Engineer: The target is a bacterial phycobilisome protein: MLQSSQLQTLRSRYLQLTNQTLPDLAKTRAFSVRFNHCFQRIILDNLFQTCWYEALESKTPAYQQLSTSQLEAAIDLAEAIIEQPDEYLNQLNDNSLRWRGHKN

The starting antibody Fv, with heavy (HC) and light (LC) chains each numbered sequentially, is: VH: QVQLVESGGGVVKPGGSLRVSCVVSGFIFSEYYMHWVRQAPGKGLEWVSSIGLFGEETNYAESVKGRFTISRDNAKNSLYLQMNSLRAEDTAVYYCARLGDESYNIDALDPWGQGTLVTVSS VL: QAVVTQPPSVSGAPGQRVIISCTGSGSNIGARDYVHWYQQLPGTAPKLLIYGNNKRPSGVPDRFSGSKSGTSASLAITGLQAEDEADYYCQSIDGNLQAVFGGGTKLTVL

In silico complex, binder last:
């Protein structure tokens, strides 16, 4: 079905950005995190403006639970991290850590 | 309270198979990468394997690649290590460990289980 | 091959200060890599002692401290006590982002 194919394409793009592109950039950029799951946490928490497991089922991969519009927004966040100065990612990480009780 | 409890260790002959398990509680299991680390008697710590949040990403030490399989069942809060074609040099205490908090200073293993002994002996 | 090197043993008398080094070679322990330290008391599982080069988890006494400079890290123990007698391991990652442990250092309290 058209929505199923679009959904799978968006999921693949999101995973490419978070598993490959962003970790590769972290080798040279002054990001406060380096690993795929850290970028996924940062993007998802900022998408929901809280710990993402408060909005989604925690026992299922988050990317499988997002709508097409939510995946588009997550991809937009990932692309903004690439395009903006390093401080943009670091601010998003500060937001995530604050929502999780690890930072003021 | 956070707990990791390993089980399934025992004595097995070379070439045999054994599956060790780690049951966790006190945290949201699917948020954390999990690791197996082993320690041969009187020796240091040796990293064995790691697994991503939902089992999609697995990594192995070269010494165990092709023989060991890490897996997890998030519904059961359980981590597994299937060990095949066992050799004498696989004799060790096997610890499960959680990759620590996602804060700035990540990649530390905290906490560790108490370990389960696997002995490969004729 | 990535290698992380620790002295095999160190010793000190009660009340003294000891330092355990952790030095990387190859592609490990780079400028952006963190070093973590574990204490393993005899007959027990390892316990996280220092993370992120220099931070202490709750419950770890402040006489344990960590530092890092370039490709080398250090664990300092001041006010040495008998219960500090243990094996100490540093840990970082290799070029494939896989955990790498140092060989371990046995601390003997004289």
């Amino acid at each position: 079905m058209l929505q199923s194919s679009q959904l799978q394409t968006l999921r693949s793009r999101y995973l490419q950005l978070t598993n490959q592109t962003l970790p590769d950039l972290a080798k040279t950029r002054a990001f406060s995190v380096r690993f795929n799951h850290c970028f996924q946490r940062i993007i998802l928490d900022n998408l929901f403006q809280t710990c993402w497991y408060e909005a989604l089922e925690s026992k299922t991969p988050a990317y499988q639970q997002l709508s097409t519009s939510q995946l588009e927004a997550a991809i937009d966040l990932a692309e903004a991290i690439i395009e903006q100065p390093d401080e943009y990612l670091n601010q998003l990480n500060d937001n995530s850590l604050r929502w999780r009780g690890h930072k003021n | 309270q956070v707990q990791l409890v390993e089980s399934g260790g025992g004595v097995v002959k070379p070439g045999g198979s054994l599956r060790v398990s780690c049951v966790v509680s006190g945290f949201i299991f699917s948020e954390y990468y999990m690791h197996w680390v082993r320690q041969a008697p009187g020796k240091g710590l040796e990293w064995v394997s790691s697994i991503g949040l939902f089992g999609e990403e697995t990594n192995y030490a070269e010494s165990v690649k092709g023989r060991f399989t890490i897996s997890r069942d998030n519904a059961k809060n359980s981590l597994y290590l299937q060990m095949n074609s066992l050799r004498a040099e696989d004799t060790a205490v096997y610890y499960c460990a959680r990759l620590g908090d996602e804060s700035y200073n990540i990649d530390a293993l905290d906490p560790w289980g108490q370990g389960t002994l696997v002995t490969v002996s004729s | 091959q990535a290698v992380v090197t620790q002295p095999p043993s160190v010793s000190g008398a009660p009340g003294q200060r000891v330092i355990i080094s952790c030095t990387g070679s190859g592609s490990n322990i780079g400028a952006r890599d963190y070093v973590h330290w574990y204490q393993q008391l005899p007959g027990t599982a390892p316990k996280l002692l220092i993370y992120g080069n220099n931070k202490r988890p709750s419950g770890v006494p402040d006489r344990f401290s960590g530092s890092k400079s370039g490709t080398s890290a250090s664990l300092a123990i001041t006010g040495l006590q008998a219960e500090d007698e243990a094996d100490y391991y540093c840990q970082s990652i290799d070029g494939n982002l896989q955990a790498v442990f140092g060989g371990g250092t046995k601390l003997t309290v004289l």

Analyst: Every structure and binding outcome here comes from computation, not experiment.

Engineer: What does the first round, HC Y33->N/F54->Y, do?

Analyst: Predicted affinity increases. In CDR-H1, N33 keeps the hydrogen bond to target N36 and adds one to H37. In CDR-H2, the ring at 54 leaves target W52, K59 and T60 for L15, Q40 and Y63, still touching P61. Either edit could be responsible, and both carry forward into the new parent.

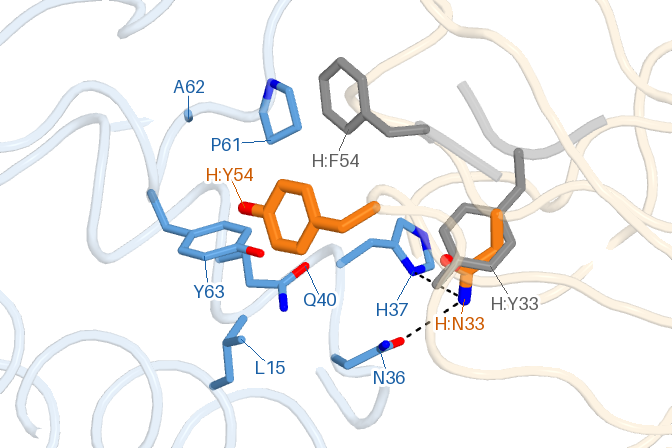
HC Y33->N/F54->Y near target N36, H37, Q40 and Y63, with old side chains gray, new ones orange and target residues blue. In every panel, a dashed line is a polar contact in that particular model; the text follows the consensus of the predictions, so the two can differ.

Engineer: How about HC E31->D?

Analyst: It is predicted to weaken binding. E31 hydrogen-bonds to target W52 and forms a salt bridge with R100. Aspartate trades both for a hydrogen bond to target Y53. The charge is the same, so the shorter reach probably matters. E31 stays.

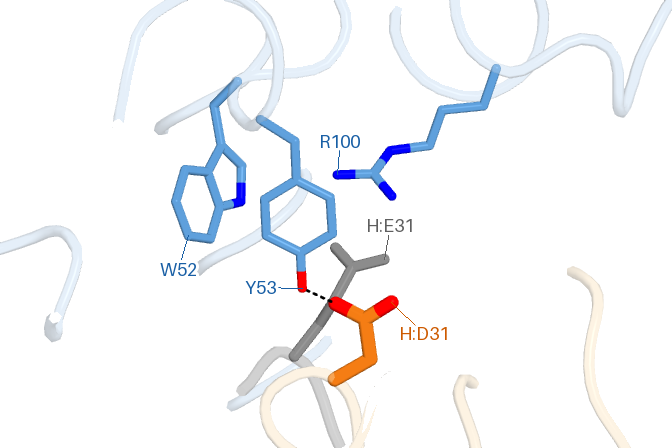
HC E31->D with target W52, Y53 and R100.

Engineer: And HC D101->Y/LC L97->F?

Analyst: Predicted affinity decreases, so neither is kept. In CDR-H3, D101 packs against target C38 and pairs with R41, while tyrosine finds no stable partner. LC F97 retains target F35 and adds N36. The lost charge pair is the likelier cause.

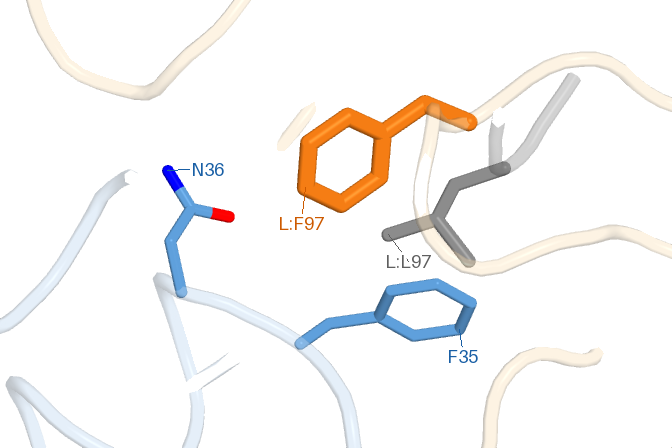
LC L97->F beside target F35 and N36.

Engineer: What happens with HC I28->L/Y54->K?

Analyst: The pair is predicted to impair binding severely, and no reliable complex emerges. In the parent, I28 touches target Y53 and S58, and Y54 lies against L15, Q40, P61 and Y63. Lysine may suit that largely nonpolar patch poorly, though its effect isn't isolated.

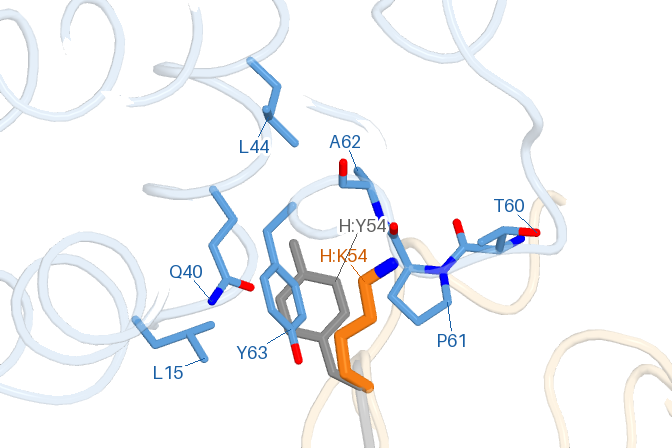
HC Y54->K laid onto the parent's pose, near target L15, Q40, P61 and Y63.

Engineer: What about HC E31->Y/L99->S?

Analyst: Predicted affinity falls sharply, leaving the binding geometry uncertain. Tyrosine cannot reproduce E31's salt bridge to target R100, and serine lacks the greasy bulk that L99 sets against target F35 and H37. Either loss could matter.

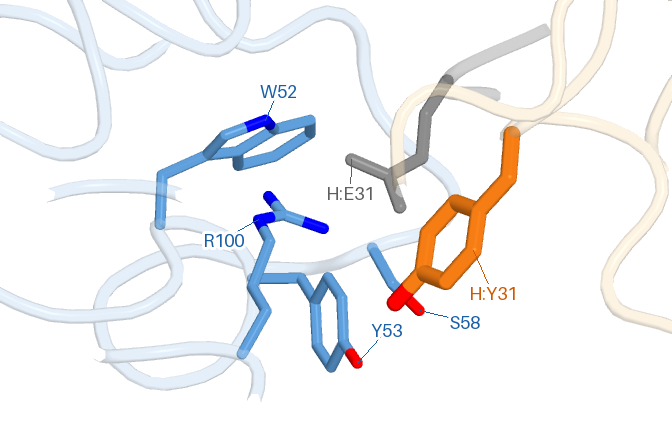
HC E31->Y with target W52, Y53 and R100.

Engineer: Next is HC N33->H/E102->K.

Analyst: This is predicted to weaken binding greatly, with no trustworthy placement. Histidine may disturb N33's hydrogen bonds to target N36 and H37. Lysine puts a positive charge where E102 pairs with target R34 and bonds to the backbone of R34 and F35, so repulsion is plausible. The parent stands.

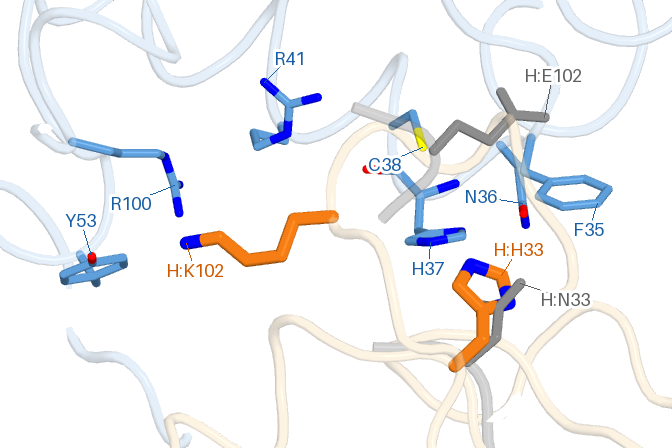
HC N33->H/E102->K laid onto the parent's pose, near target F35, N36, H37 and R41.

Engineer: How does HC E56->L fare?

Analyst: Predicted affinity increases substantially. This CDR-H2 position gives up a hydrogen bond to target N19 and packs against L15 and Y63 instead, while HC Y54 gains contact with target Y14. Covering that nonpolar surface seems worth more than the polar bond. L56 joins the parent.

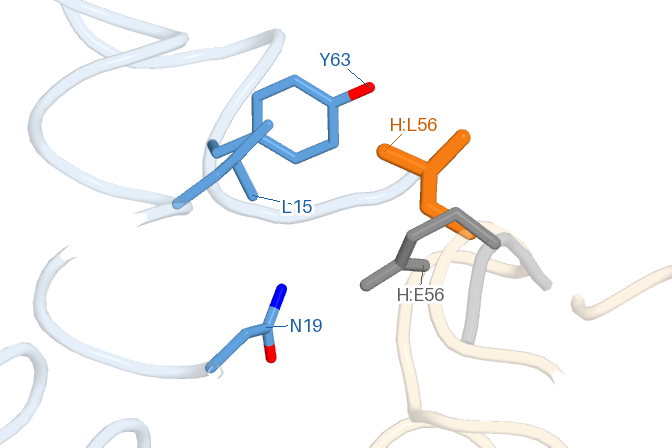
HC E56->L with target L15, N19 and Y63.

Engineer: And HC I28->V/L53->I?

Analyst: Together they are predicted to improve binding, and both are kept. V28 still touches target Y53, while I53 retains target Q40 but loses H37. Nothing new forms, so the contacts don't explain the gain.

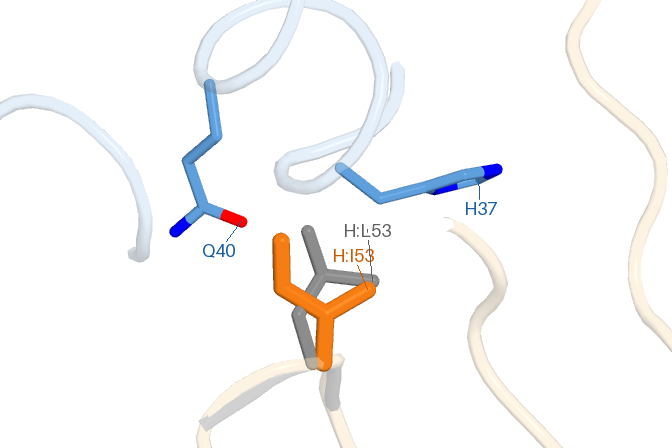
HC L53->I near target H37 and Q40.

Engineer: What does HC V28->I/N33->Y do?

Analyst: Predicted affinity drops steeply, without a dependable model of the complex. Both edits restore starting residues. Isoleucine at 28 sat against target Y53 in earlier parents, so I suspect the tyrosine, which displaces N33 from target N36 and H37. Its ring fit the starting design but may not fit this one.

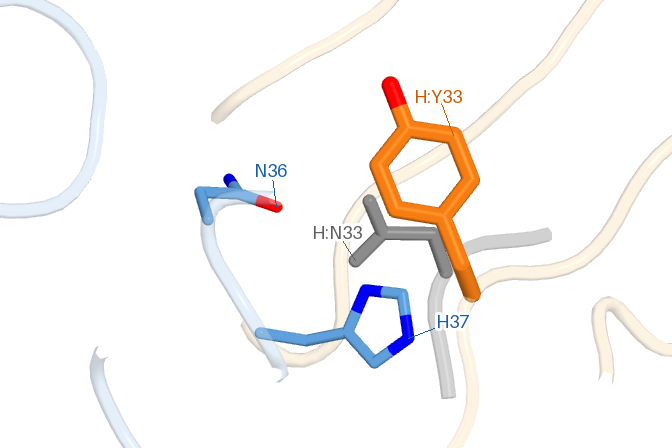
HC N33->Y with target N36 and H37.

Engineer: What about HC Y54->M/Y104->K?

Analyst: They are predicted to impair binding heavily, and the pose is unresolved. Y54 nestles among target Y14, L15, Q40, P61, A62 and Y63. Y104 packs against target R41, L97 and H102 and hydrogen-bonds to R100. Both rings go, and lysine may be repelled by those arginines, so the blame can't be divided.

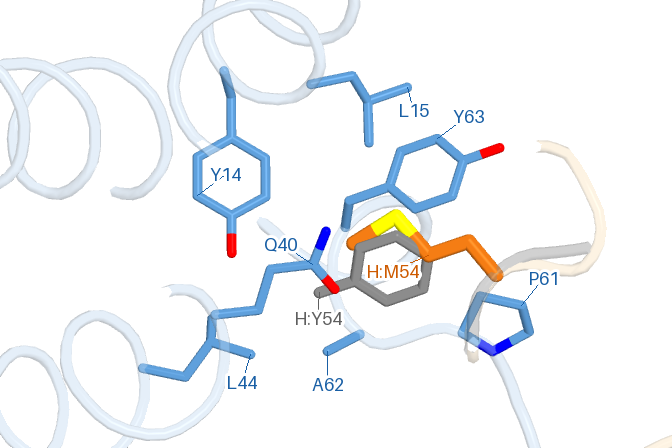
HC Y54->M among target Y14, L15, Q40, P61 and Y63.

Engineer: Then HC I53->N/E102->D?

Analyst: These are predicted to strengthen binding. Where I53 only packed against target Q40, asparagine hydrogen-bonds to N36 and Q40 and touches H37. D102 abandons target V33, R34 and F35 for a hydrogen bond to H102. HC E31 also gains a backbone bond to target H37. The new polar network may outweigh the losses, but neither edit is isolated. Both enter the parent.

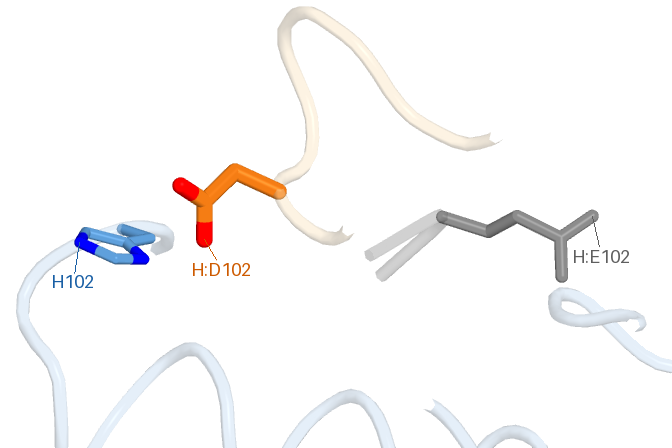
HC E102->D near target H102, with the old binder laid onto the new pose.

Engineer: How about HC D107->Y/LC L97->T?

Analyst: Predicted affinity decreases. Both positions still touch target F35, and Y107 even adds C38 and a bond to the R34 backbone. However, the backbones of HC E31 and N33 lose their bonds to target H37, which may offset the additions. Neither edit is kept.

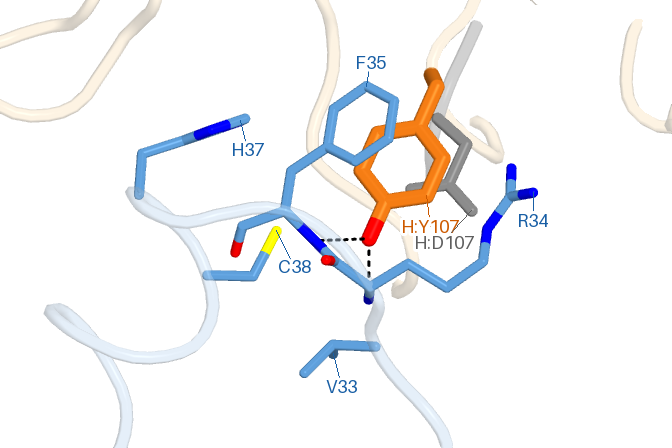
HC D107->Y with target R34, F35 and C38.

Engineer: And HC N33->R/D101->G?

Analyst: A large decrease in predicted affinity follows. R33 still bonds to target N36 and reaches F35, but the backbone bonds from HC 31 and 33 to target H37 disappear. Glycine loses D101's packing on target C38 and its salt bridge to R41. Both edits may contribute.

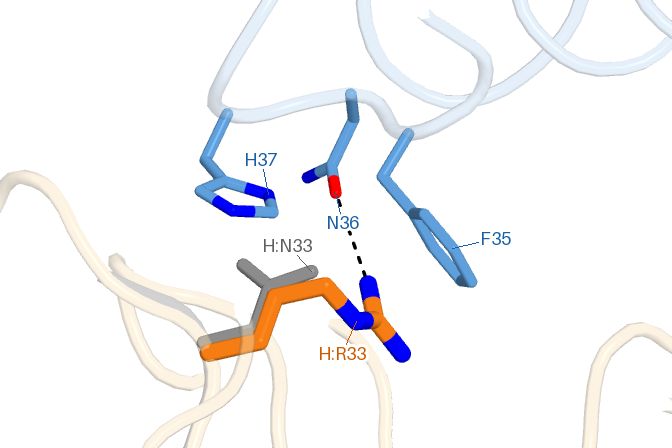
HC N33->R beside target F35, N36 and H37.

Engineer: What comes of HC E31->H/L99->N?

Analyst: Binding is predicted to weaken markedly. Of E31's contacts with target H37, W52, Y53 and R100, histidine keeps only the packing against W52. N99 merely grazes target F35 and H37, where leucine packed. Both losses probably count, and the parent is unchanged.

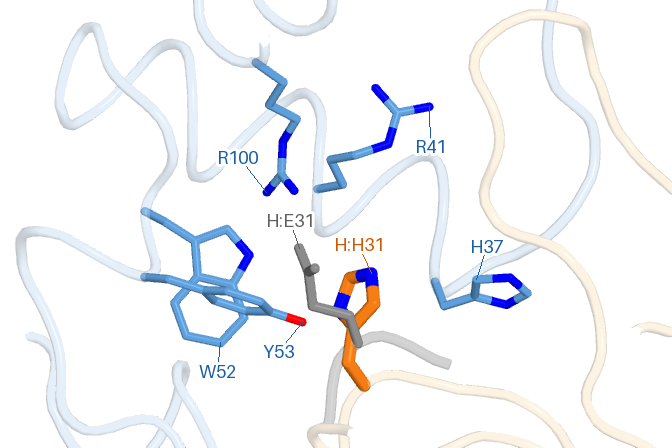
HC E31->H near target H37, W52, Y53 and R100.

Engineer: What about HC Y54->A?

Analyst: Predicted affinity decreases sharply. Alanine still touches target P61 and Y63 but loses L15 and Q40, and HC V28 and E31 shed contacts too. This lone edit suggests that the ring fills the patch and helps seat CDR-H1. Y54 stays.

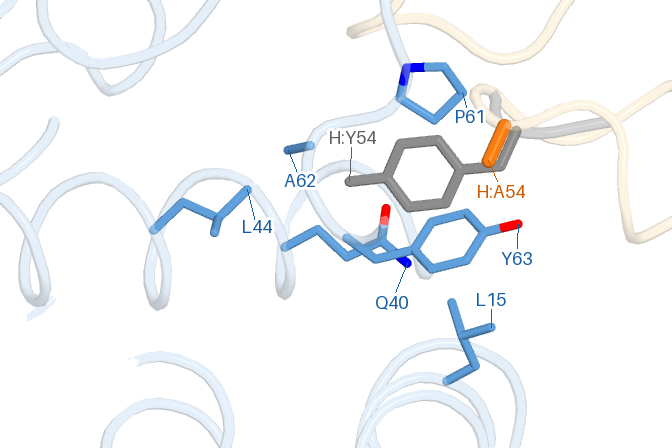
HC Y54->A with target L15, Q40, P61 and Y63.

Engineer: Which design is best overall?

Analyst: The parent from round eleven, with HC I28->V/Y33->N/L53->N/F54->Y/E56->L/E102->D and the original LC. It has a confidently modelled interface and is predicted to bind far more strongly than the start: VH: QVQLVESGGGVVKPGGSLRVSCVVSGFVFSEYNMHWVRQAPGKGLEWVSSIGNYGLETNYAESVKGRFTISRDNAKNSLYLQMNSLRAEDTAVYYCARLGDDSYNIDALDPWGQGTLVTVSS VL: QAVVTQPPSVSGAPGQRVIISCTGSGSNIGARDYVHWYQQLPGTAPKLLIYGNNKRPSGVPDRFSGSKSGTSASLAITGLQAEDEADYYCQSIDGNLQAVFGGGTKLTVL

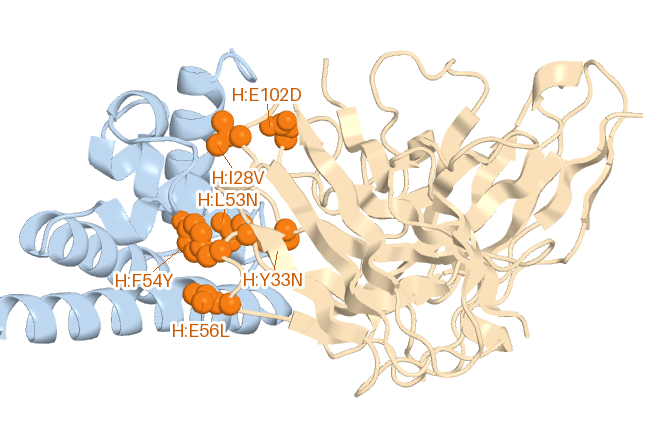
The final complex, with the target pale blue, the binder pale orange and side chains that differ from the start as orange spheres.

Engineer: So what does this target want from a binder?

Analyst: The predictions favor an aromatic ring at HC 54 and a leucine at HC 56, covering the patch around target L15, P61 and Y63. They also favor glutamate at HC 31, long enough to reach target W52 and R100. Single edits support those three choices.

Paired edits point to compact amides at HC 33 and 53 for target N36, H37 and Q40, aspartate at HC 101 for target R41, and leucine at HC 99 against target F35 and H37. The best design also has aspartate at HC 102 bonding to target H102, with HC D107 and LC L97 resting on F35.

The predictions argue against removing the ring at HC 54 or shortening HC 31. Less certainly, they disfavor bulk at HC 33, polar residues at HC 99, losing the acid at HC 101, and lysines in CDR-H3 near the target's arginines.